# A three-helix minibinder against a VapC-family toxin

The surface covered here is a mostly helical face of the target, greasy at its centre and charged toward its edges. The target is the VapC-family toxin of a type II toxin-antitoxin system from Nocardioides sp.; the chain shown may be one domain of it. The binder is a 66-residue minibinder built from three helices.

Target sequence: MIHVDTHVLVWLYEGKPERLGDGARDLLDSEQLTASPMAALELTWLKESGRINPEPTEILAWLTRELGLTVDATPFAAVAAEAATETFAFTRDPFDRLIAANARAAGVRLLTKDRRLRNQLDFAIWPD

Starting design: MSLEELFKLLEIIFELFKENGSSKEDAVSAAKAFFEIWRKYNDSDDEEDEEEFERFLRERLEEWDN

Predicted starting complex, target first:
């Protein structure tokens, strides 16, 4: 199982494999894909703010059907408790903080290209 | 992100969690966590924002129970 961030969700939906390195594609082929509910929420924010055109429900439905995407079910009180720790104090972005904390609370790695997350969190990865 | 934009976004938390089969307590936990991080990011200690958030939560819980 691996969590993916919101950008990865969009890139997978758009069919842009060039945004993924060979290592990231291999990982996506071999792991159960999961997203935080906060990544689903961020899709809605991107739609409402005009940053993406497809409907968030269409993105999630396609990823579920074609790639077996699931939404994480870790009790959110546990995610919130993780997000409040010093581990995540380096970011003030609610989406980044809660998505990363959700992966930590679920005990899994987070697939993200974001350099700040990868520099600060050993479970945040972008395999080549 | 304005307070108005924030509350519109937080309404979606309740829809997502309900559709996902999550408890209303989980939806509240998510909304509270997002709100607290947002407040810190905006350096907000406005007592009115807290009162509006508490009213927002009450309204969402009433809708959830229907």
């Amino acid at each position: 199982m691996i969590h993916v961030d919101t950008h990865v969700l969009v890139w997978l939906y758009e069919g842009k494999p060039e945004r993924l390195g060979d290592g990231a594609r291999d990982l996506l082929d071999s792991e159960q894909l999961t997203a935080s509910p906060m990544a689903a929420l961020e899709l809605t924010w991107l739609k409402e703010s005009g940053r993406i055109n497809p409907e968030p429900t269409e993105i999630l439905a396609w990823l579920t059907r074609e790639l077996g995407l699931t939404v994480d079910a870790t009790p959110f009180a546990a995610v919130a408790a993780e997000a409040a720790t010093e581990t995540f104090a380096f970011t003030r972005d609610p989406f980044d903080r809660l998505i990363a904390a959700n992966a930590r609370a679920a005990g899994v790695r987070l697939l993200t290209k974001d350099r700040r997350l990868r520099n600060q969190l050993d479970f945040a990865i972008w395999p080549d | 992100m304005s307070l108005e934009e924030l509350f519109k976004l937080l309404e979606i938390i309740f829809e997502l969690f309900k559709e996902n089969g999550s408890s209303k307590e989980d939806a509240v936990s998510a909304a509270k966590a997002f709100f607290e991080i947002w407040r810190k990011y905006n350096d907000s200690d406005d007592e009115e924002d807290e009162e509006e958030f508490e009213r927002f939560l009450r309204e969402r819980l009433e809708e959830w129970d229907n």

On the target, Met38, Ala40, Leu41, Thr44 and Trp45 form a largely nonpolar strip along one helix, with the acidic Glu48 at its far end. Beside it lie Phe76, Ala77 and Ala80 on a second helix, and Pro94, Phe95, Arg97 and Leu98 on a third. Arg92, in a loop, adds positive charge at the border.

In the starting design, helix 1 of the binder lies along the strip. Its leucine 9, isoleucine 12, isoleucine 13 and leucine 16 all meet target Leu41, while phenylalanine 17 reaches Pro37, Met38 and Phe76. Helix 2 places serine 29 and alanine 30 against Phe76, phenylalanine 34 against Leu41, Pro94, Phe95 and Leu98, and isoleucine 37 against Pro94, Arg97 and Leu98. Near its end, tyrosine 41 meets Arg92, and aspartate 43, just beyond the helix, forms a salt bridge with that same arginine. Helix 3 makes no listed contact with the target.

Everything that follows is computed, the complexes and the outcomes alike: each verdict is a structure prediction model's judgement of the interface, with no laboratory assay behind it. Each candidate is compared with the parent, the best design so far. Before reading each outcome, try to guess it from the side chains.

1. The first candidate carries two changes to the starting design: leucine 16 to isoleucine and phenylalanine 53 to leucine. Leucine 16, on helix 1, rests against target Ala40 and Leu41. Phenylalanine 53, on helix 3, has no steady contact with the target. The candidate is predicted to bind better than the starting design, and it becomes the parent. Isoleucine 16 keeps both of its predecessor's neighbours, leucine 53 still touches nothing on the target, and leucine 9 gives up its contact with Phe95. These contacts do not explain the gain, and because the changes came together, neither can be credited alone.

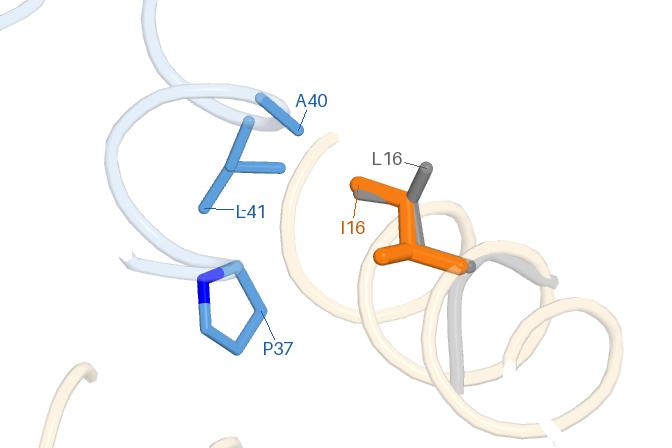
Close-up of leucine 16 to isoleucine, with the old side chain in gray, the new one in orange and target residues Pro37, Ala40 and Leu41 in blue. In every panel, a dashed line is a polar contact in that particular model; the discussion ignores those that don't recur across predictions.

2. Next, isoleucine 37 to leucine. This residue sits on helix 2 and packs against target Pro94, Arg97 and Leu98. The modelled interaction is about as strong as before, so the parent stays. Leucine 37 meets the same three residues, although alanine 33, one turn earlier, loses its contact with Ala80. The likely reason for the near tie is that leucine and isoleucine are equally greasy and of the same size.

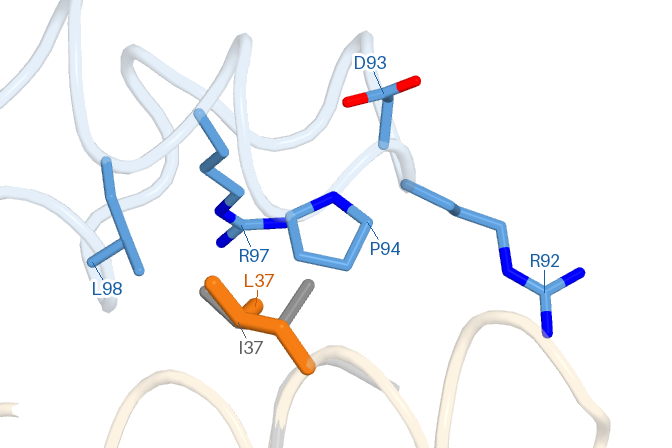
Close-up of isoleucine 37 to leucine, with target residues Arg92, Asp93, Pro94, Arg97 and Leu98.

3. This candidate has methionine 1 to arginine, at the very start of the binder chain. The methionine lies against the target's Trp45. Predicted binding is essentially unchanged, and the parent is kept. Arginine 1 has no steady contact with the target, while tyrosine 41, at the other end of the interface, picks up Pro94. Perhaps the methionine contributes little to begin with, since glutamate 5 and leucine 9 also lie against Trp45 in the parent.

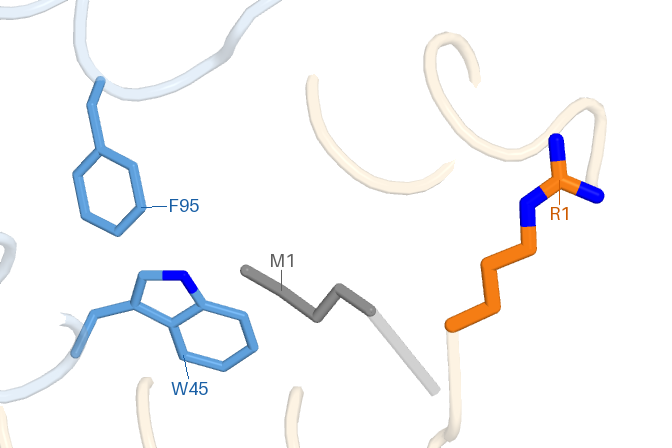
Close-up of methionine 1 to arginine, with target residues Trp45 and Phe95.

4. Two changes come together here: phenylalanine 17 to glutamine on helix 1, and alanine 30 to glutamine on helix 2. Phenylalanine 17 packs against target Pro37, Met38 and Phe76, and alanine 30 also sits on Phe76, so both changes fall around one aromatic residue. The candidate is expected to be a much weaker binder, and the parent stands. The model no longer settles on a reliable placement for the binder, so there are no new contacts to read. A plausible reason is that two polar side chains now face a greasy patch, but the pair does not show which change does the harm.

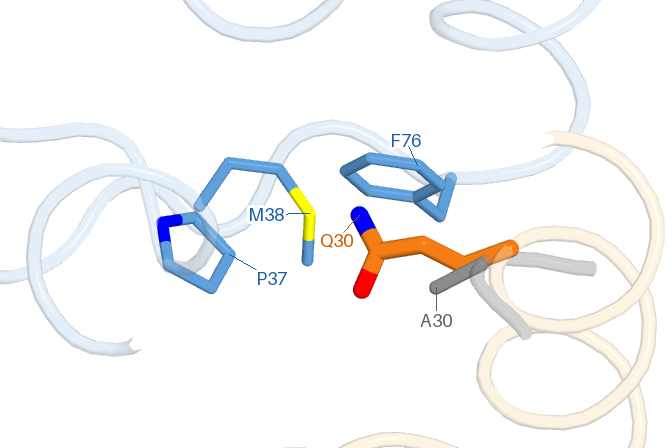
Close-up of alanine 30 to glutamine, laid onto the earlier design's pose, with target residues Pro37, Met38 and Phe76.

5. Here the change is lysine 8 to glutamine, on helix 1. In the parent, lysine 8 forms a salt bridge with the target's Glu48. The candidate is predicted to bind worse, and the parent is retained. Glutamine 8 makes no steady contact with the target. The inference is simple: glutamine is polar but uncharged, so it cannot replace the attraction between lysine and an acidic residue.

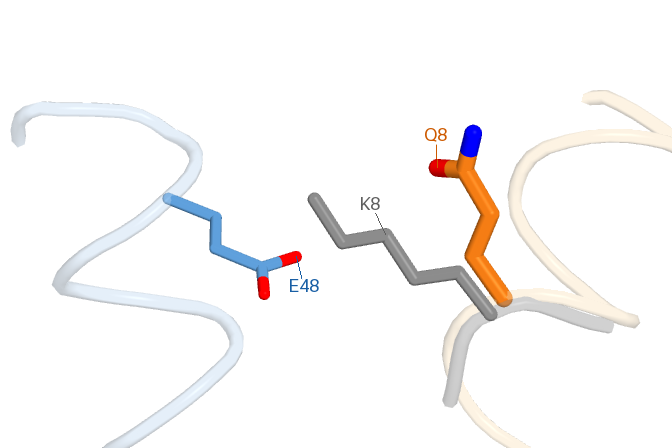
Close-up of lysine 8 to glutamine, with target residue Glu48.

6. Isoleucine 37 changes again, this time to phenylalanine. As before, the parent's isoleucine packs against target Pro94, Arg97 and Leu98. Predicted binding is far weaker, and the parent remains. The model finds no pose it trusts for this candidate. Since leucine was tolerated at this position, greasiness alone is not enough; the larger aromatic ring probably does not fit the space.

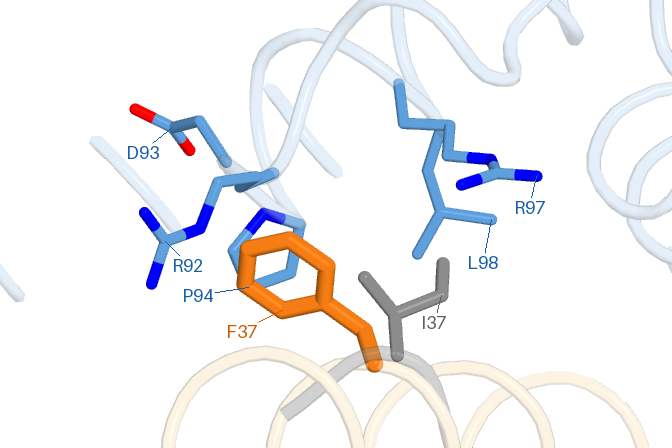
Close-up of isoleucine 37 to phenylalanine, laid onto the earlier design's pose, with target residues Arg92, Asp93, Pro94, Arg97 and Leu98.

7. This candidate pairs isoleucine 12 to glutamine with alanine 30 to leucine. Isoleucine 12, on helix 1, packs against target Leu41 and Thr44; alanine 30, on helix 2, lies on Phe76. The modelled interaction gets much weaker, and the parent is unchanged. Once more the binder's placement is too uncertain to describe contacts. One change puts a polar group beside Leu41 and the other adds bulk beside Phe76. Either could be costly, and the two cannot be separated.

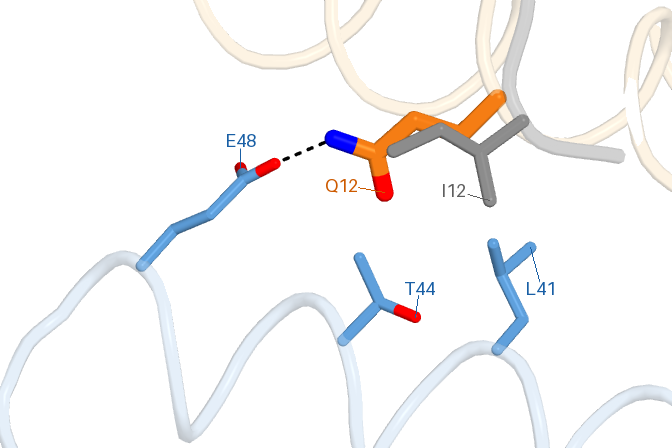
Close-up of isoleucine 12 to glutamine, with target residues Leu41, Thr44 and Glu48.

8. Two helix 2 residues change: aspartate 26 to serine and alanine 30 to glutamate. Aspartate 26 packs on target Pro75 and Phe76, and its side chain hydrogen-bonds to the backbone of Phe76. Alanine 30 sits on the same phenylalanine. The candidate is predicted to bind far more weakly, so the parent carries on. No dependable pose emerges. A charged glutamate facing an aromatic ring is a likely problem, though the loss of the aspartate may matter too.

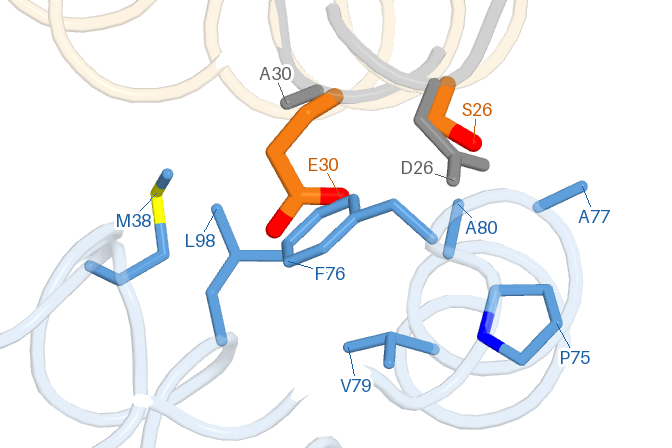
Close-up of aspartate 26 to serine and alanine 30 to glutamate, laid onto the earlier design's pose, with target residues Met38, Pro75, Phe76, Ala77, Val79, Ala80 and Leu98.

9. Now serine 29 to tryptophan and alanine 30 to tryptophan, neighbours on helix 2. Both of the parent's small residues touch the target's Phe76. The candidate is expected to be a far weaker binder, and the parent holds. The model cannot place it with confidence. Aromatic side chains might seem natural partners for Phe76, but two large ones where two small ones sat probably crowd the helix away from the target. Which of them matters more is left open.

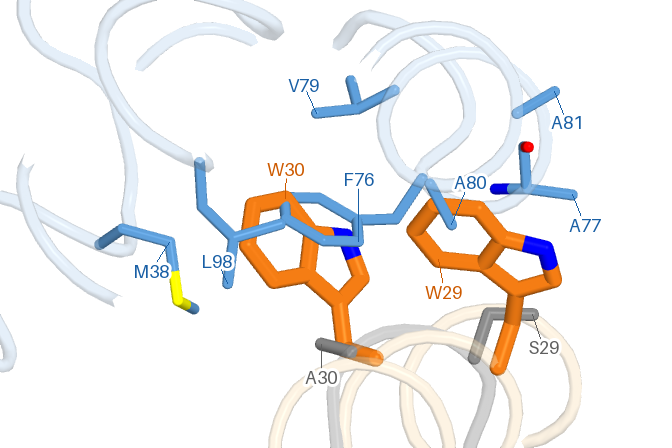
Close-up of alanine 30 to tryptophan and serine 29 to tryptophan, laid onto the earlier design's pose, with target residues Met38, Phe76, Ala77, Val79, Ala80, Ala81 and Leu98.

10. The changes are alanine 30 to phenylalanine and isoleucine 37 to phenylalanine, both on helix 2. The first replaces a small residue on target Phe76; the second replaces the isoleucine that meets Pro94, Arg97 and Leu98. Predicted binding drops sharply, and the parent keeps its place. Again there is no trustworthy pose. Phenylalanine 37 gave a similarly large loss by itself, so this result says little about phenylalanine 30.

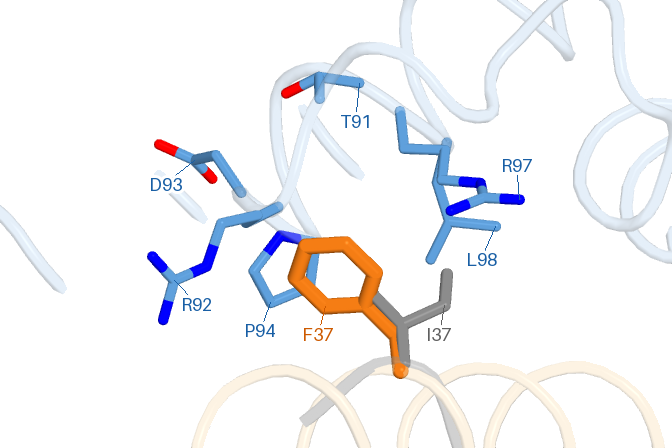
Close-up of isoleucine 37 to phenylalanine, laid onto the earlier design's pose, with target residues Thr91, Arg92, Asp93, Pro94, Arg97 and Leu98.

11. Isoleucine 16 to methionine returns to the middle of the helix 1 contact. The parent's isoleucine touches target Ala40 and Leu41. The candidate is predicted to bind much worse, and the parent stays. This time the contacts can be read: methionine 16 keeps both neighbours and adds Pro37, while asparagine 20, one turn further on, loses Val71. A gained contact is therefore no guarantee of a better design. The longer, more flexible side chain may disturb the fit, but the contacts do not account for so large a drop.

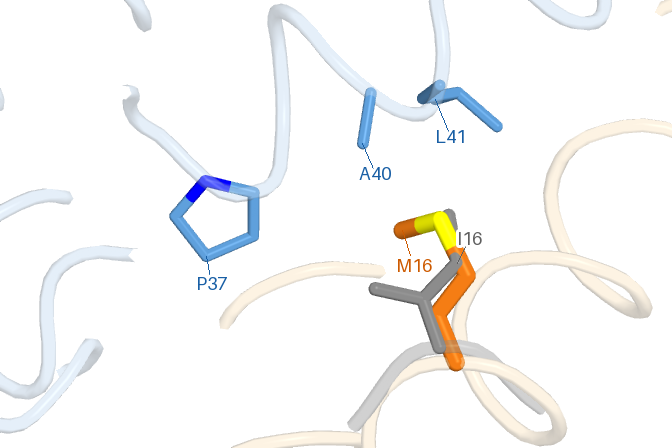
Close-up of isoleucine 16 to methionine, with target residues Pro37, Ala40 and Leu41.

12. Alanine 30 to isoleucine is the only change in this candidate. The alanine rests on the target's Phe76. The modelled interaction becomes far weaker, and the parent is kept. The model offers no pose firm enough to interpret. Isoleucine is as nonpolar as the site could ask for, so polarity is not the issue here; the extra size probably is.

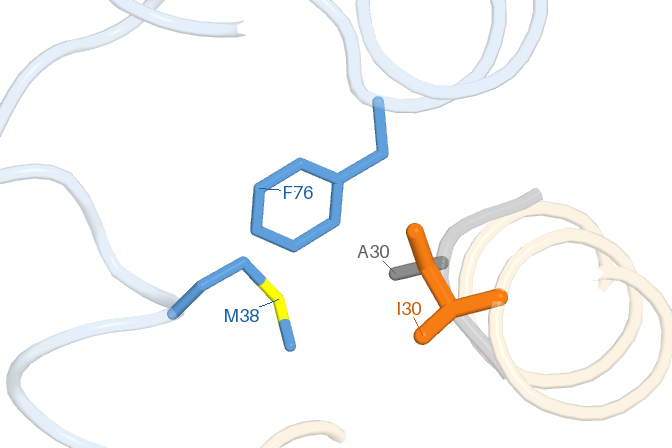
Close-up of alanine 30 to isoleucine, with target residues Met38 and Phe76.

13. This candidate combines isoleucine 12 to phenylalanine with phenylalanine 34 to tryptophan. Isoleucine 12 packs on target Leu41 and Thr44. Phenylalanine 34, on helix 2, reaches Leu41, Pro94, Phe95 and Leu98, so both residues border Leu41. Predicted binding is much weaker, and the parent survives. The binder's position is not resolved reliably. Both new side chains are nonpolar but larger, which suggests overcrowding, with the blame undivided.

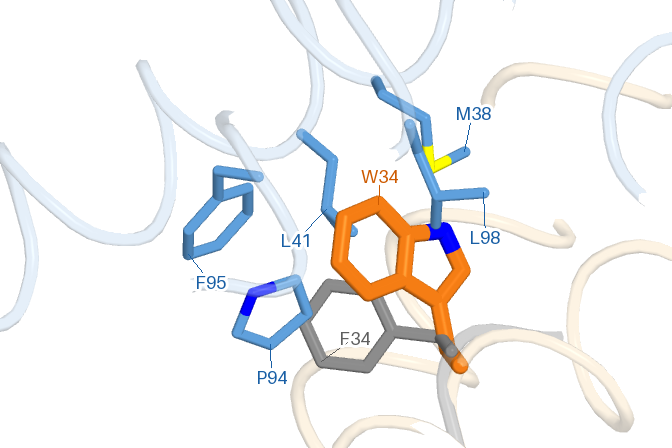
Close-up of phenylalanine 34 to tryptophan, laid onto the earlier design's pose, with target residues Met38, Leu41, Pro94, Phe95 and Leu98.

14. Isoleucine 16 now changes to proline. The residue it replaces lies inside helix 1, against target Ala40 and Leu41. The candidate is expected to bind far more weakly, and the parent remains. No confident arrangement of the complex is found. Proline fits poorly within a helix, so the likely damage is to the helix itself, and with it to the neighbouring contacts.

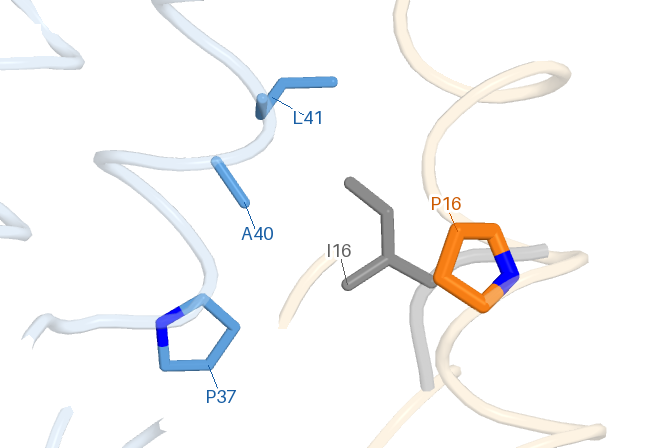
Close-up of isoleucine 16 to proline, laid onto the earlier design's pose, with target residues Pro37, Ala40 and Leu41.

15. Lysine 8 to histidine revisits the salt bridge with the target's Glu48. The candidate is predicted to bind more tightly, and it becomes the new parent. Histidine 8 hydrogen-bonds to Glu48 and also packs against it. A likely reason is that histidine joins a polar interaction to the contact surface of its ring, whereas glutamine at this position made no steady contact at all.

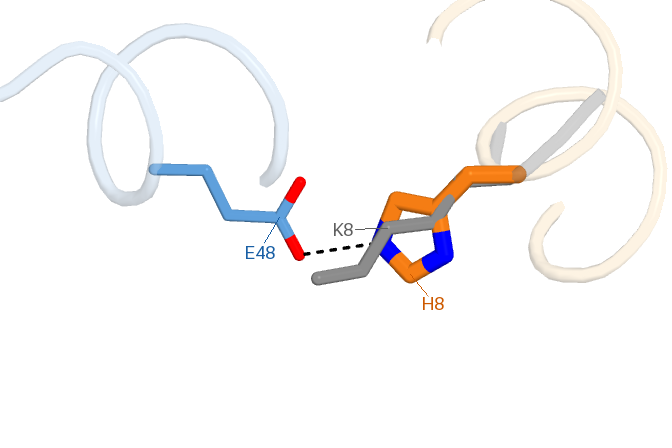
Close-up of lysine 8 to histidine, with target residue Glu48.

16. Isoleucine 37 to leucine is tried again, now with histidine 8 in place. The isoleucine still packs against target Pro94, Arg97 and Leu98. Predicted binding is about level with the parent, which therefore stays. Leucine 37 keeps all three neighbours. Tyrosine 41 gains a hydrogen bond from its backbone to Arg92, while alanine 33 loses Ala80. The swap looks close to neutral in either setting, probably because the two side chains are so alike.

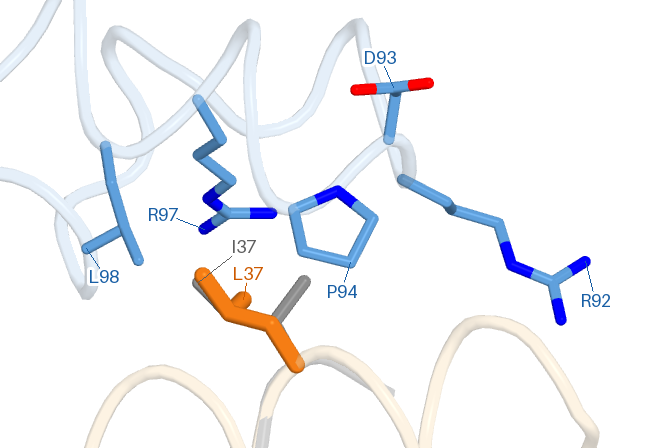
Close-up of isoleucine 37 to leucine, with target residues Arg92, Asp93, Pro94, Arg97 and Leu98.

The overall best design is the parent from candidate 15. It differs from the starting design at three positions, with histidine 8, isoleucine 16 and leucine 53, and it is predicted to bind better than that design.

Final design: MSLEELFHLLEIIFEIFKENGSSKEDAVSAAKAFFEIWRKYNDSDDEEDEEELERFLRERLEEWDN

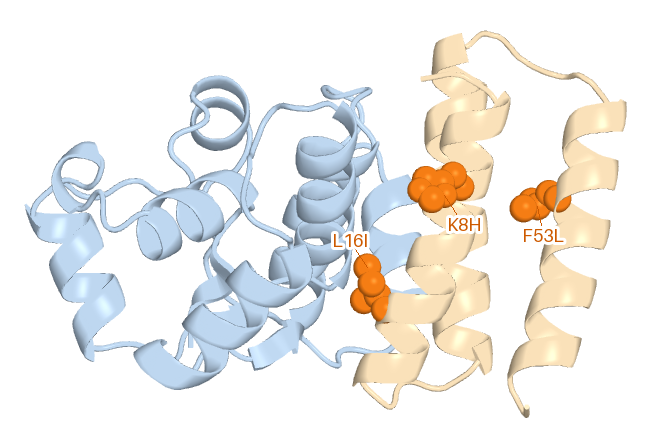
The whole final complex, with the target in pale blue, the binder in pale orange and the side chains that differ from the start as orange spheres.

What does this target want from a binder? The predictions favor a nonpolar helix 1 along the strip around Leu41. At position 16, isoleucine serves well; methionine and proline are both predicted to be costly, so shape matters there as well as greasiness. At position 12, the parent's isoleucine is the safe choice: glutamine and phenylalanine each appeared only in losing pairs, so the case against them is suggestive, not proven.

Facing Phe76, position 30 of the binder should stay small. Isoleucine alone is predicted to be very damaging there, and every pair with a larger residue at this position did badly too. Phenylalanine 17, aspartate 26, serine 29 and phenylalanine 34 are best left alone, although their replacements were only tested alongside other changes.

Against Pro94, Arg97 and Leu98, position 37 accepts isoleucine or leucine, but not phenylalanine. Near Glu48, position 8 wants a side chain that can engage the acid: histidine is favored over lysine, and lysine over glutamine. Position 1, at the edge, seems forgiving, at least toward arginine.

The wider lesson is to match both the chemistry and the size of each site. The predictions advise against adding bulk where the helices sit close to the target, placing polar groups on its greasy centre, or trusting an extra contact as proof of improvement.